User: How can a nanobody grip a surface where greasy side chains lie among acidic ones? The target is a DUF460 domain-containing protein from a Candidatus Aenigmatarchaeota archaeon.

Target sequence: MKTGERQILIGGIDVGLHTSIALLDLSGEIVCLDTLVHPKNSQTLDHMMDCGNVLIMSTDRAKPPSQMKKLASSISAKMILPAKNMTKKKKRLLILDFLEEEIKMNDHEKSALASAIFAYKKFRPSFKKLQDRLEKDKKPHEFERLRNELFLKMVKDINRPFRK

Starting nanobody: QVQLQESGGGLVQAGGSLRLSCAASGRTSNYAVMGWFRQAPGTEREFVAAINRANGRTYYADSVKGRFTISIDKAKNTVYLQMNSLKPEDTAVYYCAAALSWSNFDGILYWGQGTQVTVSS

Co-folded model of the target and the binder:
């Protein structure tokens, strides 16, 4: 990790009395998967900020809870949400496909992780396309930097106010 | 499907030093934390040290604070435990471990086979 720079992260959250947080880096590695018991919003924010710079937040609900909206607003994170509430089956299949094995975790952590994966998958095709292009151009060492720049551009366009 | 391979164990005199290594192979995206546990004969396996792979944050058992240092070479997927000022009570089999998160560390996903550390008087 570079000195003076925080790692860019994509987050999924399951807010409630037990609040679970899943954070992925841009290579799809799990940085954080934790449950906080009865946290204040400030405790949740501190926990996420300790892990890195969370630019995207997601949840398994099509209509995010007000607590999640407040958390995202507090760190200026953009939201990526499913078109409809995720079923238990959908969450299980997202996790299984992503990890390529069944791993034991509580339902709140499954919801948080499935949400992070859902959001991450919105960017993965663009990352793959960039990676393939750089390999063809014999510049694979530029991938991490250019992927981060591409991600920042894509995030900037999420929920961008403008007339349809 | 992560496999953990420890190395660096051995016999050392009290006050000496050893450096343990744990190389991870397979799919590394399945866990966020790597660390070390140890077990002496007739005792329960106990936590020693852990590091978060992404941000480098470290945790230590009170019994090793100031003497042991955990670090990671992310490019090699290898975690190191530098053990200084070793005492006979540090004698144990040291196991590398990997988990999804800190809050689930008691739910370890992967264990290494262990490496023996023996500290003589």
């Amino acid at each position: 990790m570079k000195t003076g720079e925080r790692q860019i992260l994509i987050g999924g959250i399951d807010v409630g009395l037990h609040t679970s947080i899943a954070l992925l880096d841009l290579s799809g590695e799990i940085v954080c998967l934790d449950t906080l018991v009865h946290p204040k919003n400030s405790q949740t924010l501190d926990h996420m900020m300790d892990c890195g710079n969370v630019l995207i937040m997601s949840t398994d609900r099509a209509k995010p809870p007000s607590q999640m909206k407040k958390l995202a607003s507090s760190i200026s994170a953009k939201m990526i949400l499913p078109a409809k509430n995720m079923t238990k089956k959908k969450k299980r299949l997202l996790i299984l496909d992503f990890l390529e094995e069944e791993i034991k975790m509580n339902d709140h952590e499954k919801s948080a992780l499935a949400s992070a994966i859902f959001a991450y998958k919105k960017f993965r095709p663009s990352f793959k396309k960039l990676q393939d292009r750089l390999e063809k151009d014999k510049k694979p060492h530029e991938f991490e930097r250019l992927r981060n720049e591409l991600f920042l551009k894509m995030v900037k366009d999420i929920n961008r106010p403008f007339r349809k | 499907q992560v496999q953990l391979q420890e190395s660096g164990g051995g016999l050392v005199q009290a006050g000496g030093s050893l450096r343990l290594s744990c190389a991870a192979s397979g799919r590394t995206s399945n866990y966020a934390v790597m660390g070390w546990f140890r077990q002496a004969p007739g005792t329960e396996r106990e936590f020693v040290a852990a590091i978060n792979r992404a941000n480098g944050r470290t945790y230590y058992a009170d019994s090793v604070k100031g003497r042991f240092t955990i670090s990671i070479d992310k490019a090699k997927n290898t975690v190191y435990l530098q053990m200084n000022s070793l005492k006979p009570e540090d004698t144990a089999v040291y196991y590398c471990a990997a988990a999804l998160s800190w809050s689930n560390f008691d739910g370890i996903l992967y264990w290494g086979q262990g490496t023996q550390v023996t500290v003589s008087s």

Reply: It has to cover nonpolar patches without burying charges that lack a partner. The structures and binding effects discussed here are plausible, but they are all predictions, not measurements. Numbering is sequential along each chain, with no antibody scheme.

User: The starting design has no reliable pose, so its A54 in CDR2 has no known partner. What does A54R do?

Reply: The design ranks worse. It still lacks a dependable pose, so contacts cannot explain the drop.

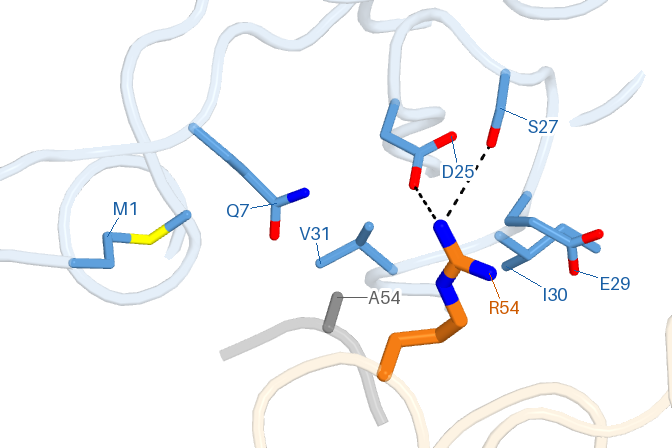
A54R near target D25, E29 and V31, with the old side chain gray, the new one orange and target residues blue. Here and below, any dashes link polar atoms that lie close in one sampled model; the text counts only contacts that most of the models share.

User: What about W102L/G107T in CDR3, where neither old residue has a defined contact?

Reply: This ranks better and becomes the best design so far. A pose emerges in which binder T107 grazes target K104 and E109, while binder L102 has no lasting contact. Shedding a bulky ring or stiffening a glycine position may settle the loop, but neither substitution can be credited alone.

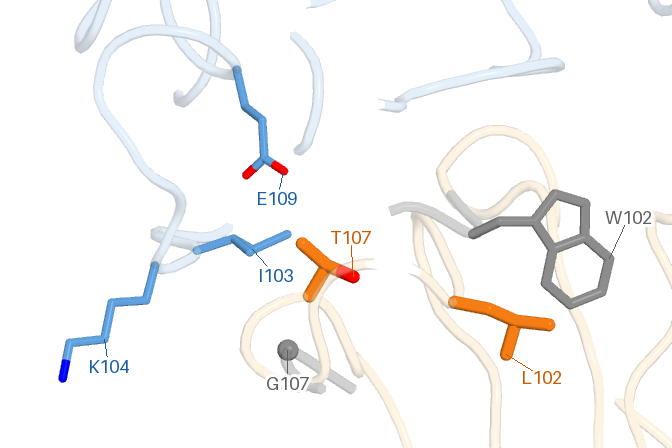
W102L/G107T near target I103, K104 and E109, with the old binder laid onto the new pose.

User: In that design, binder N104 in CDR3 hydrogen-bonds to target E109. How does N104W fare?

Reply: It ranks worse, and the pose becomes uncertain. Tryptophan may be too bulky to take over from a small amide.

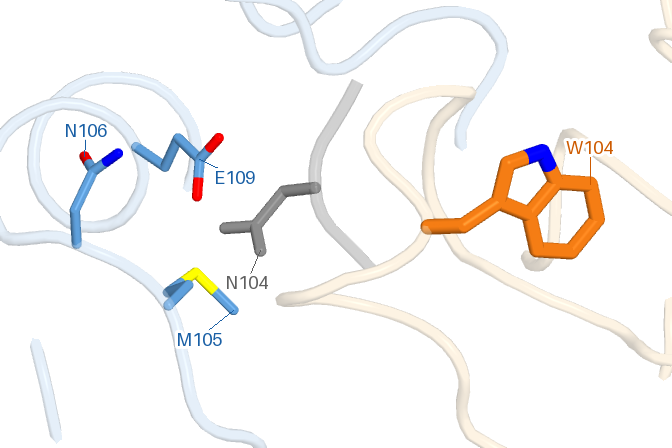
N104W laid onto the earlier pose, near target M105, N106 and E109.

User: Binder N55 in CDR2 only brushes target C51. What happens with N55I?

Reply: The design ranks better, so I55 is kept. It packs against C51, a fairly nonpolar helix residue that probably suits a hydrocarbon better than an amide. In CDR3, binder S103 trades its hydrogen bond to target D34 for one to the T35 backbone, and binder N104 now packs against target E109.

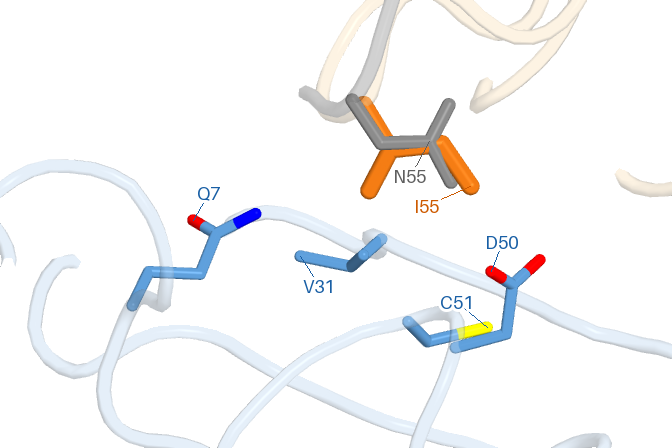
N55I beside target V31, D50 and C51.

User: Binder R57 in CDR2 lies against target D50 in a salt bridge, and binder L100 in CDR3 rests on target L33 and I103. What about R57Y/L100V?

Reply: Together they rank worse. Y57 packs against target M1 and D50 and hydrogen-bonds to the D50 backbone, while V100 keeps the leucine's partners. Binder T107 gains packing on target K104, but the new contacts of binder S103 and N104 disappear. Losing the charge pair is a plausible cost, though the shorter valine could also matter.

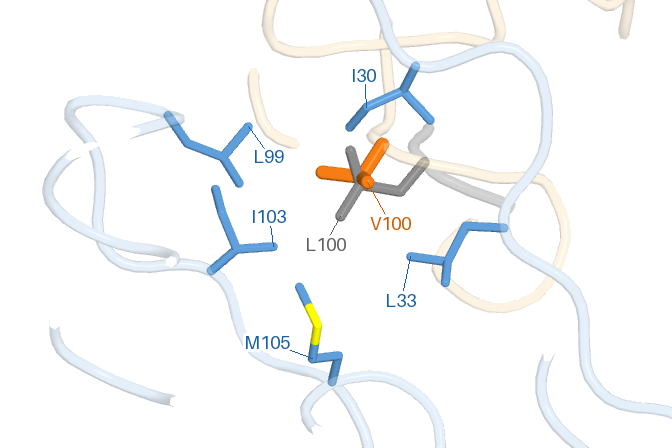
L100V among target I30, L33 and I103.

User: Binder Y31 in CDR1 skims target I30, and binder L109 in CDR3 leans on target I103. How does Y31L/L109D do?

Reply: It ranks far worse, with no trustworthy pose. Aspartate would put a charge against a greasy side chain on an already acidic surface, although its effect cannot be separated from losing the tyrosine.

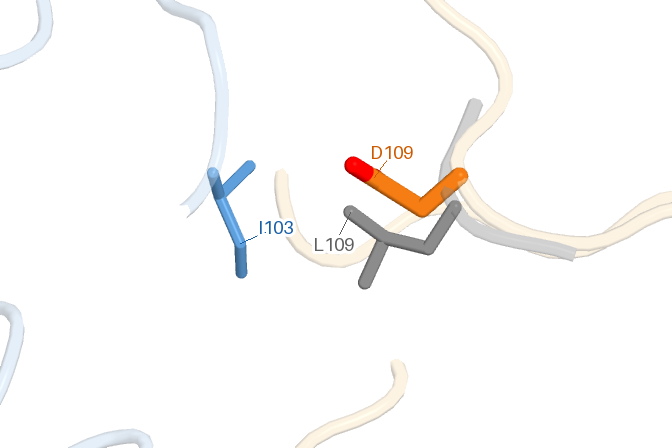
L109D laid onto the earlier pose, beside target I103.

User: Binder A32 in CDR1 packs against target I30. And A32L?

Reply: That ranks better, giving a new best design so far. Leucine extends across target I30, V31 and C32, probably filling nonpolar space that alanine cannot reach. Binder R57 adds a salt bridge to target D34 and hydrogen bonds to the H47 side chain and backbone. The gain comes despite lost hydrogen bonds from binder S101, S103 and N104 to the target's L33 backbone, T35 backbone and E109, respectively.

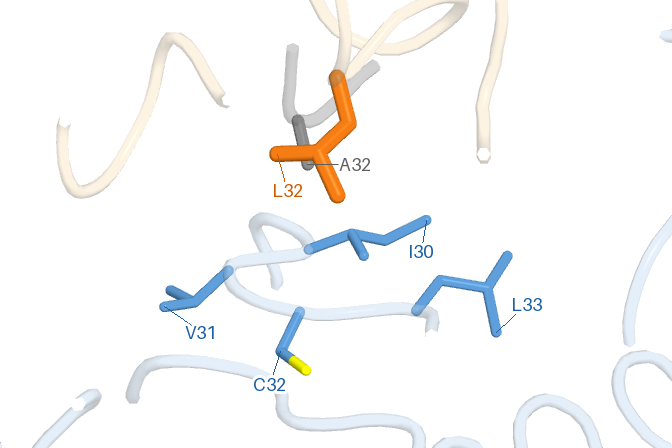
A32L along target I30, V31, C32 and L33.

User: So binder R57 now engages target D34, D50 and H47. What does R57V do?

Reply: The result ranks worse. Valine finds no steady partner, and binder S103 loses a hydrogen bond to target N106. As with tyrosine earlier, a neutral side chain cannot pair with the acids, which suggests that arginine's charge matters here.

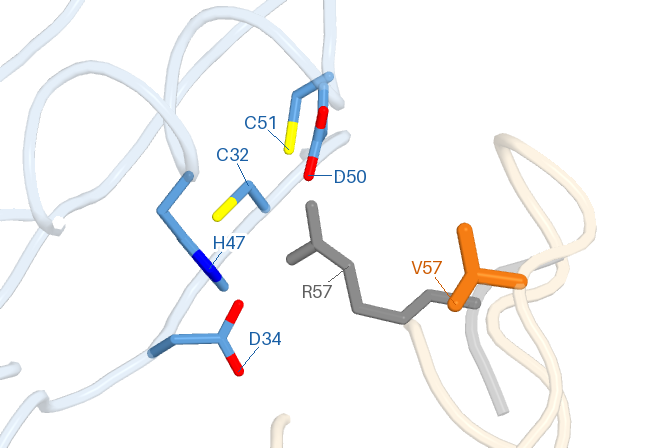
R57V near target D34, H47 and D50.

User: Binder T107 now sits against target M105. What about T107S?

Reply: It ranks about the same, and threonine stays. Serine only grazes target K104, so the packing on M105 appears to contribute little.

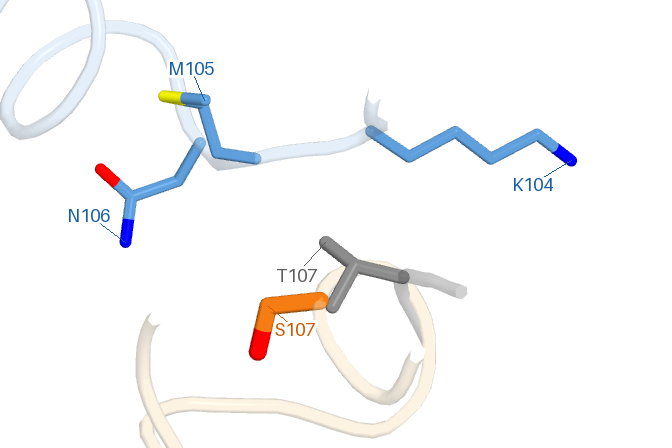
T107S near target K104, M105 and N106.

User: And N104D/T107S, given that binder N104 now only brushes target N106, while binder T107 packs on M105?

Reply: This pair ranks far worse and has no reliable pose. Since T107S alone makes little difference, N104D is the likely cause. Its negative charge may be repelled by nearby target E109, or the loop may need the amide.

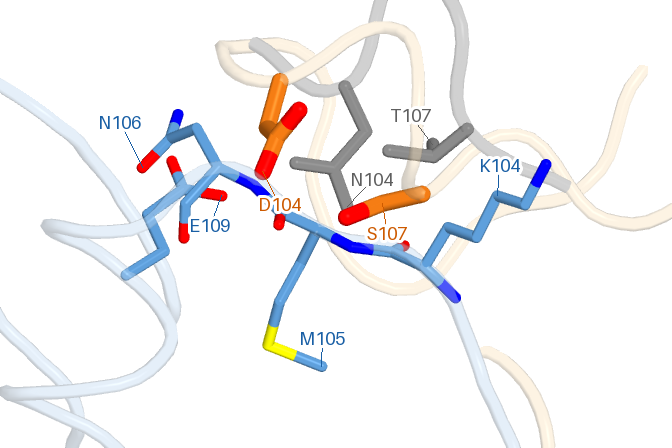
N104D/T107S laid onto the earlier pose, near target K104, N106 and E109.

User: Binder S101 in CDR3 packs against target L33 and hydrogen-bonds to target E109. How does S101G fare?

Reply: The design ranks far worse. Glycine has no hydroxyl for E109 and hardly reaches L33. Binder S103 also loses its bond to target N106, and binder T107 its packing on M105, suggesting that the serine helps hold the loop in place.

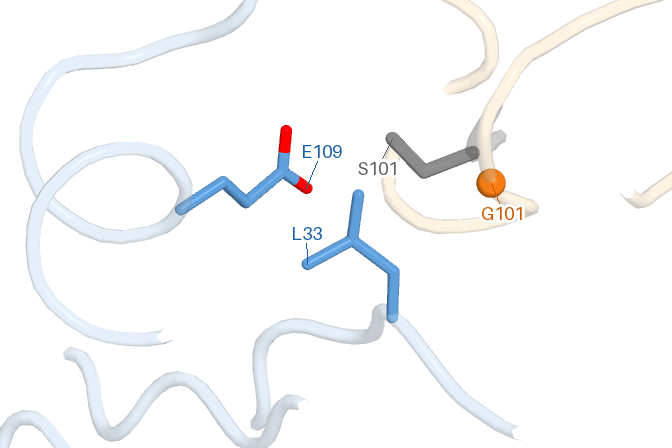
S101G beside target L33 and E109.

User: What if S101E replaces that same serine between target L33 and E109?

Reply: It too ranks far worse, leaving the pose unresolved. Glutamate is longer and would probably confront E109 with a like charge instead of donating a hydrogen bond.

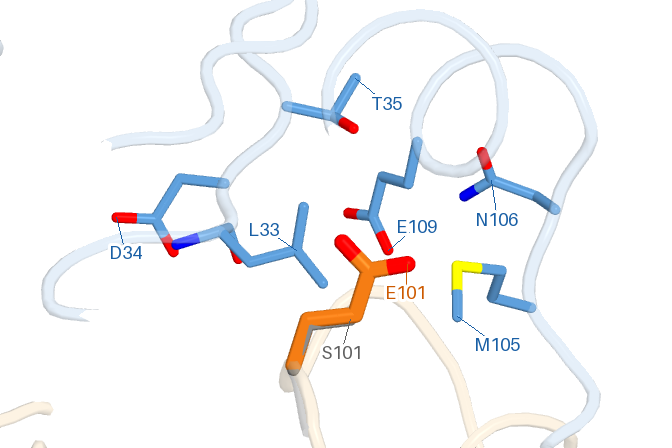
S101E laid onto the earlier pose, near target L33, D34 and E109.

User: Binder I55 rests on target C51. What comes of I55G?

Reply: A design that ranks far worse, without a dependable pose. Glycine removes the side chain and may loosen CDR2. Since isoleucine also outperforms asparagine, nonpolar bulk seems to be what this spot favors.

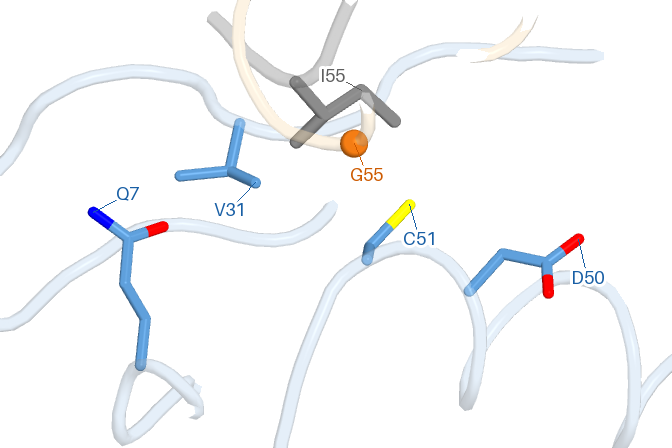
I55G near target V31, D50 and C51.

User: Back at binder N104, with its light touch on target N106, what does N104H do?

Reply: The substitution ranks far worse. Histidine makes no stable contact, binder R57 loses its packing on target H47, and binder S103 loses its bond to target N106. Asparagine's own contact is too slight to explain this. With tryptophan and aspartate also unfavorable, it may be shaping CDR3.

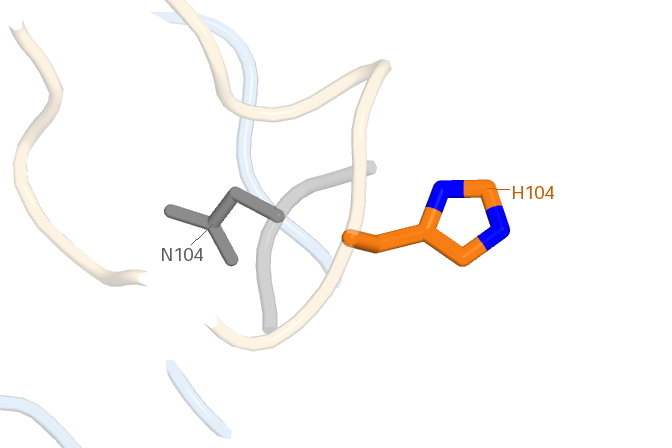
N104H, with the old binder laid onto the new pose and no target residue close enough to draw.

User: How about S101R, replacing the serine that touches target L33 and bonds to E109?

Reply: That ranks far worse, and no convincing pose remains. Arginine could in principle pair with E109, but it is probably too long. All the replacements here point to a need for a small hydrogen-bond donor.

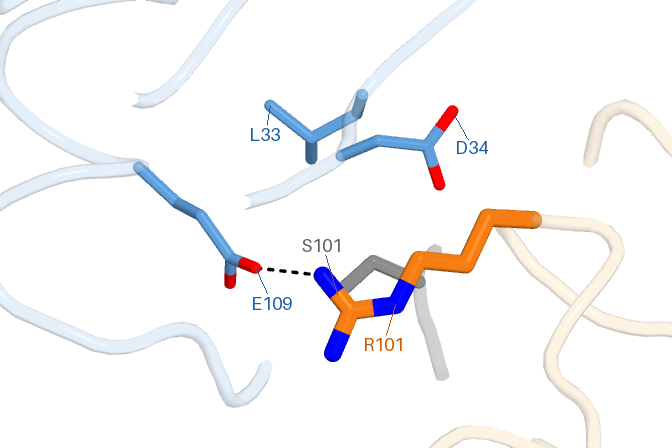
S101R near target L33, D34 and E109.

User: In the best design so far, binder A54 lightly touches target I30 and V31. What does A54R do in this setting?

Reply: Here it ranks better and is kept. Arginine forms salt bridges with target D25 and E29 and packs against V31, while binder L100 gains contact with target I30. The same substitution hurts the starting design, so its benefit probably depends on the intervening changes positioning CDR2 beside those acids.

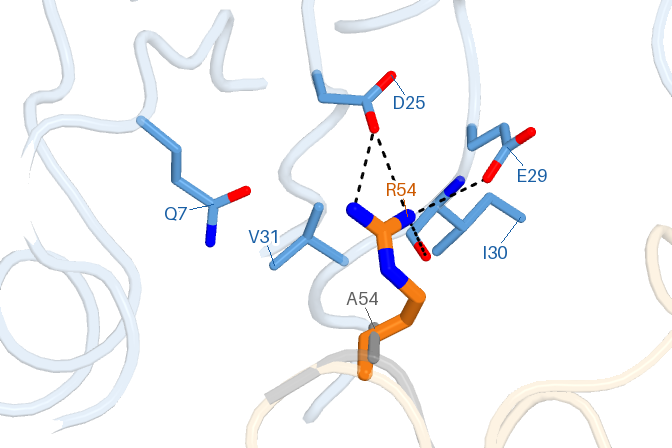
A54R near target D25, E29, I30 and V31.

User: Which design comes out best overall?

Reply: The one carrying A32L/A54R/N55I/W102L/G107T. It ranks far better than the start, though its predicted interface is only moderately confident.

Final nanobody: QVQLQESGGGLVQAGGSLRLSCAASGRTSNYLVMGWFRQAPGTEREFVAAINRRIGRTYYADSVKGRFTISIDKAKNTVYLQMNSLKPEDTAVYYCAAALSLSNFDTILYWGQGTQVTVSS

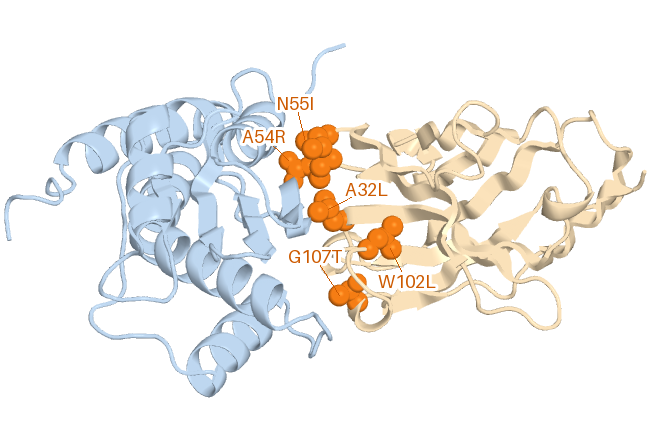
The whole final complex, with the target pale blue, the binder pale orange and the substituted side chains as orange spheres.

User: What does this target want from a binder?

Reply: The predictions favor a nonpolar center with charged and polar partners around it. Binder L32 covers target I30 to C32, and binder I55 covers C51. Binder L100 meets target I30, L33 and I103, with binder L109 also on I103, though neither leucine is tested alone.

For the target's acids, the models favor arginine at binder position 54, facing D25 and E29, and at 57, facing D34 and D50. Binder R27, Y59 and S103 add untested polar contacts to target E100, D34 and N106/E109, respectively. CDR3 does best with a small serine at 101, bonded to target E109, and asparagine at 104, while 107 accepts threonine or serine.

The predictions argue against new negative charges in CDR3, large side chains at binder 101 or 104, glycine at 55 or 101, and losing the charge at 57. Even on this acidic surface, added arginine is expected to help binding only where it has room and a pose that brings it to a partner.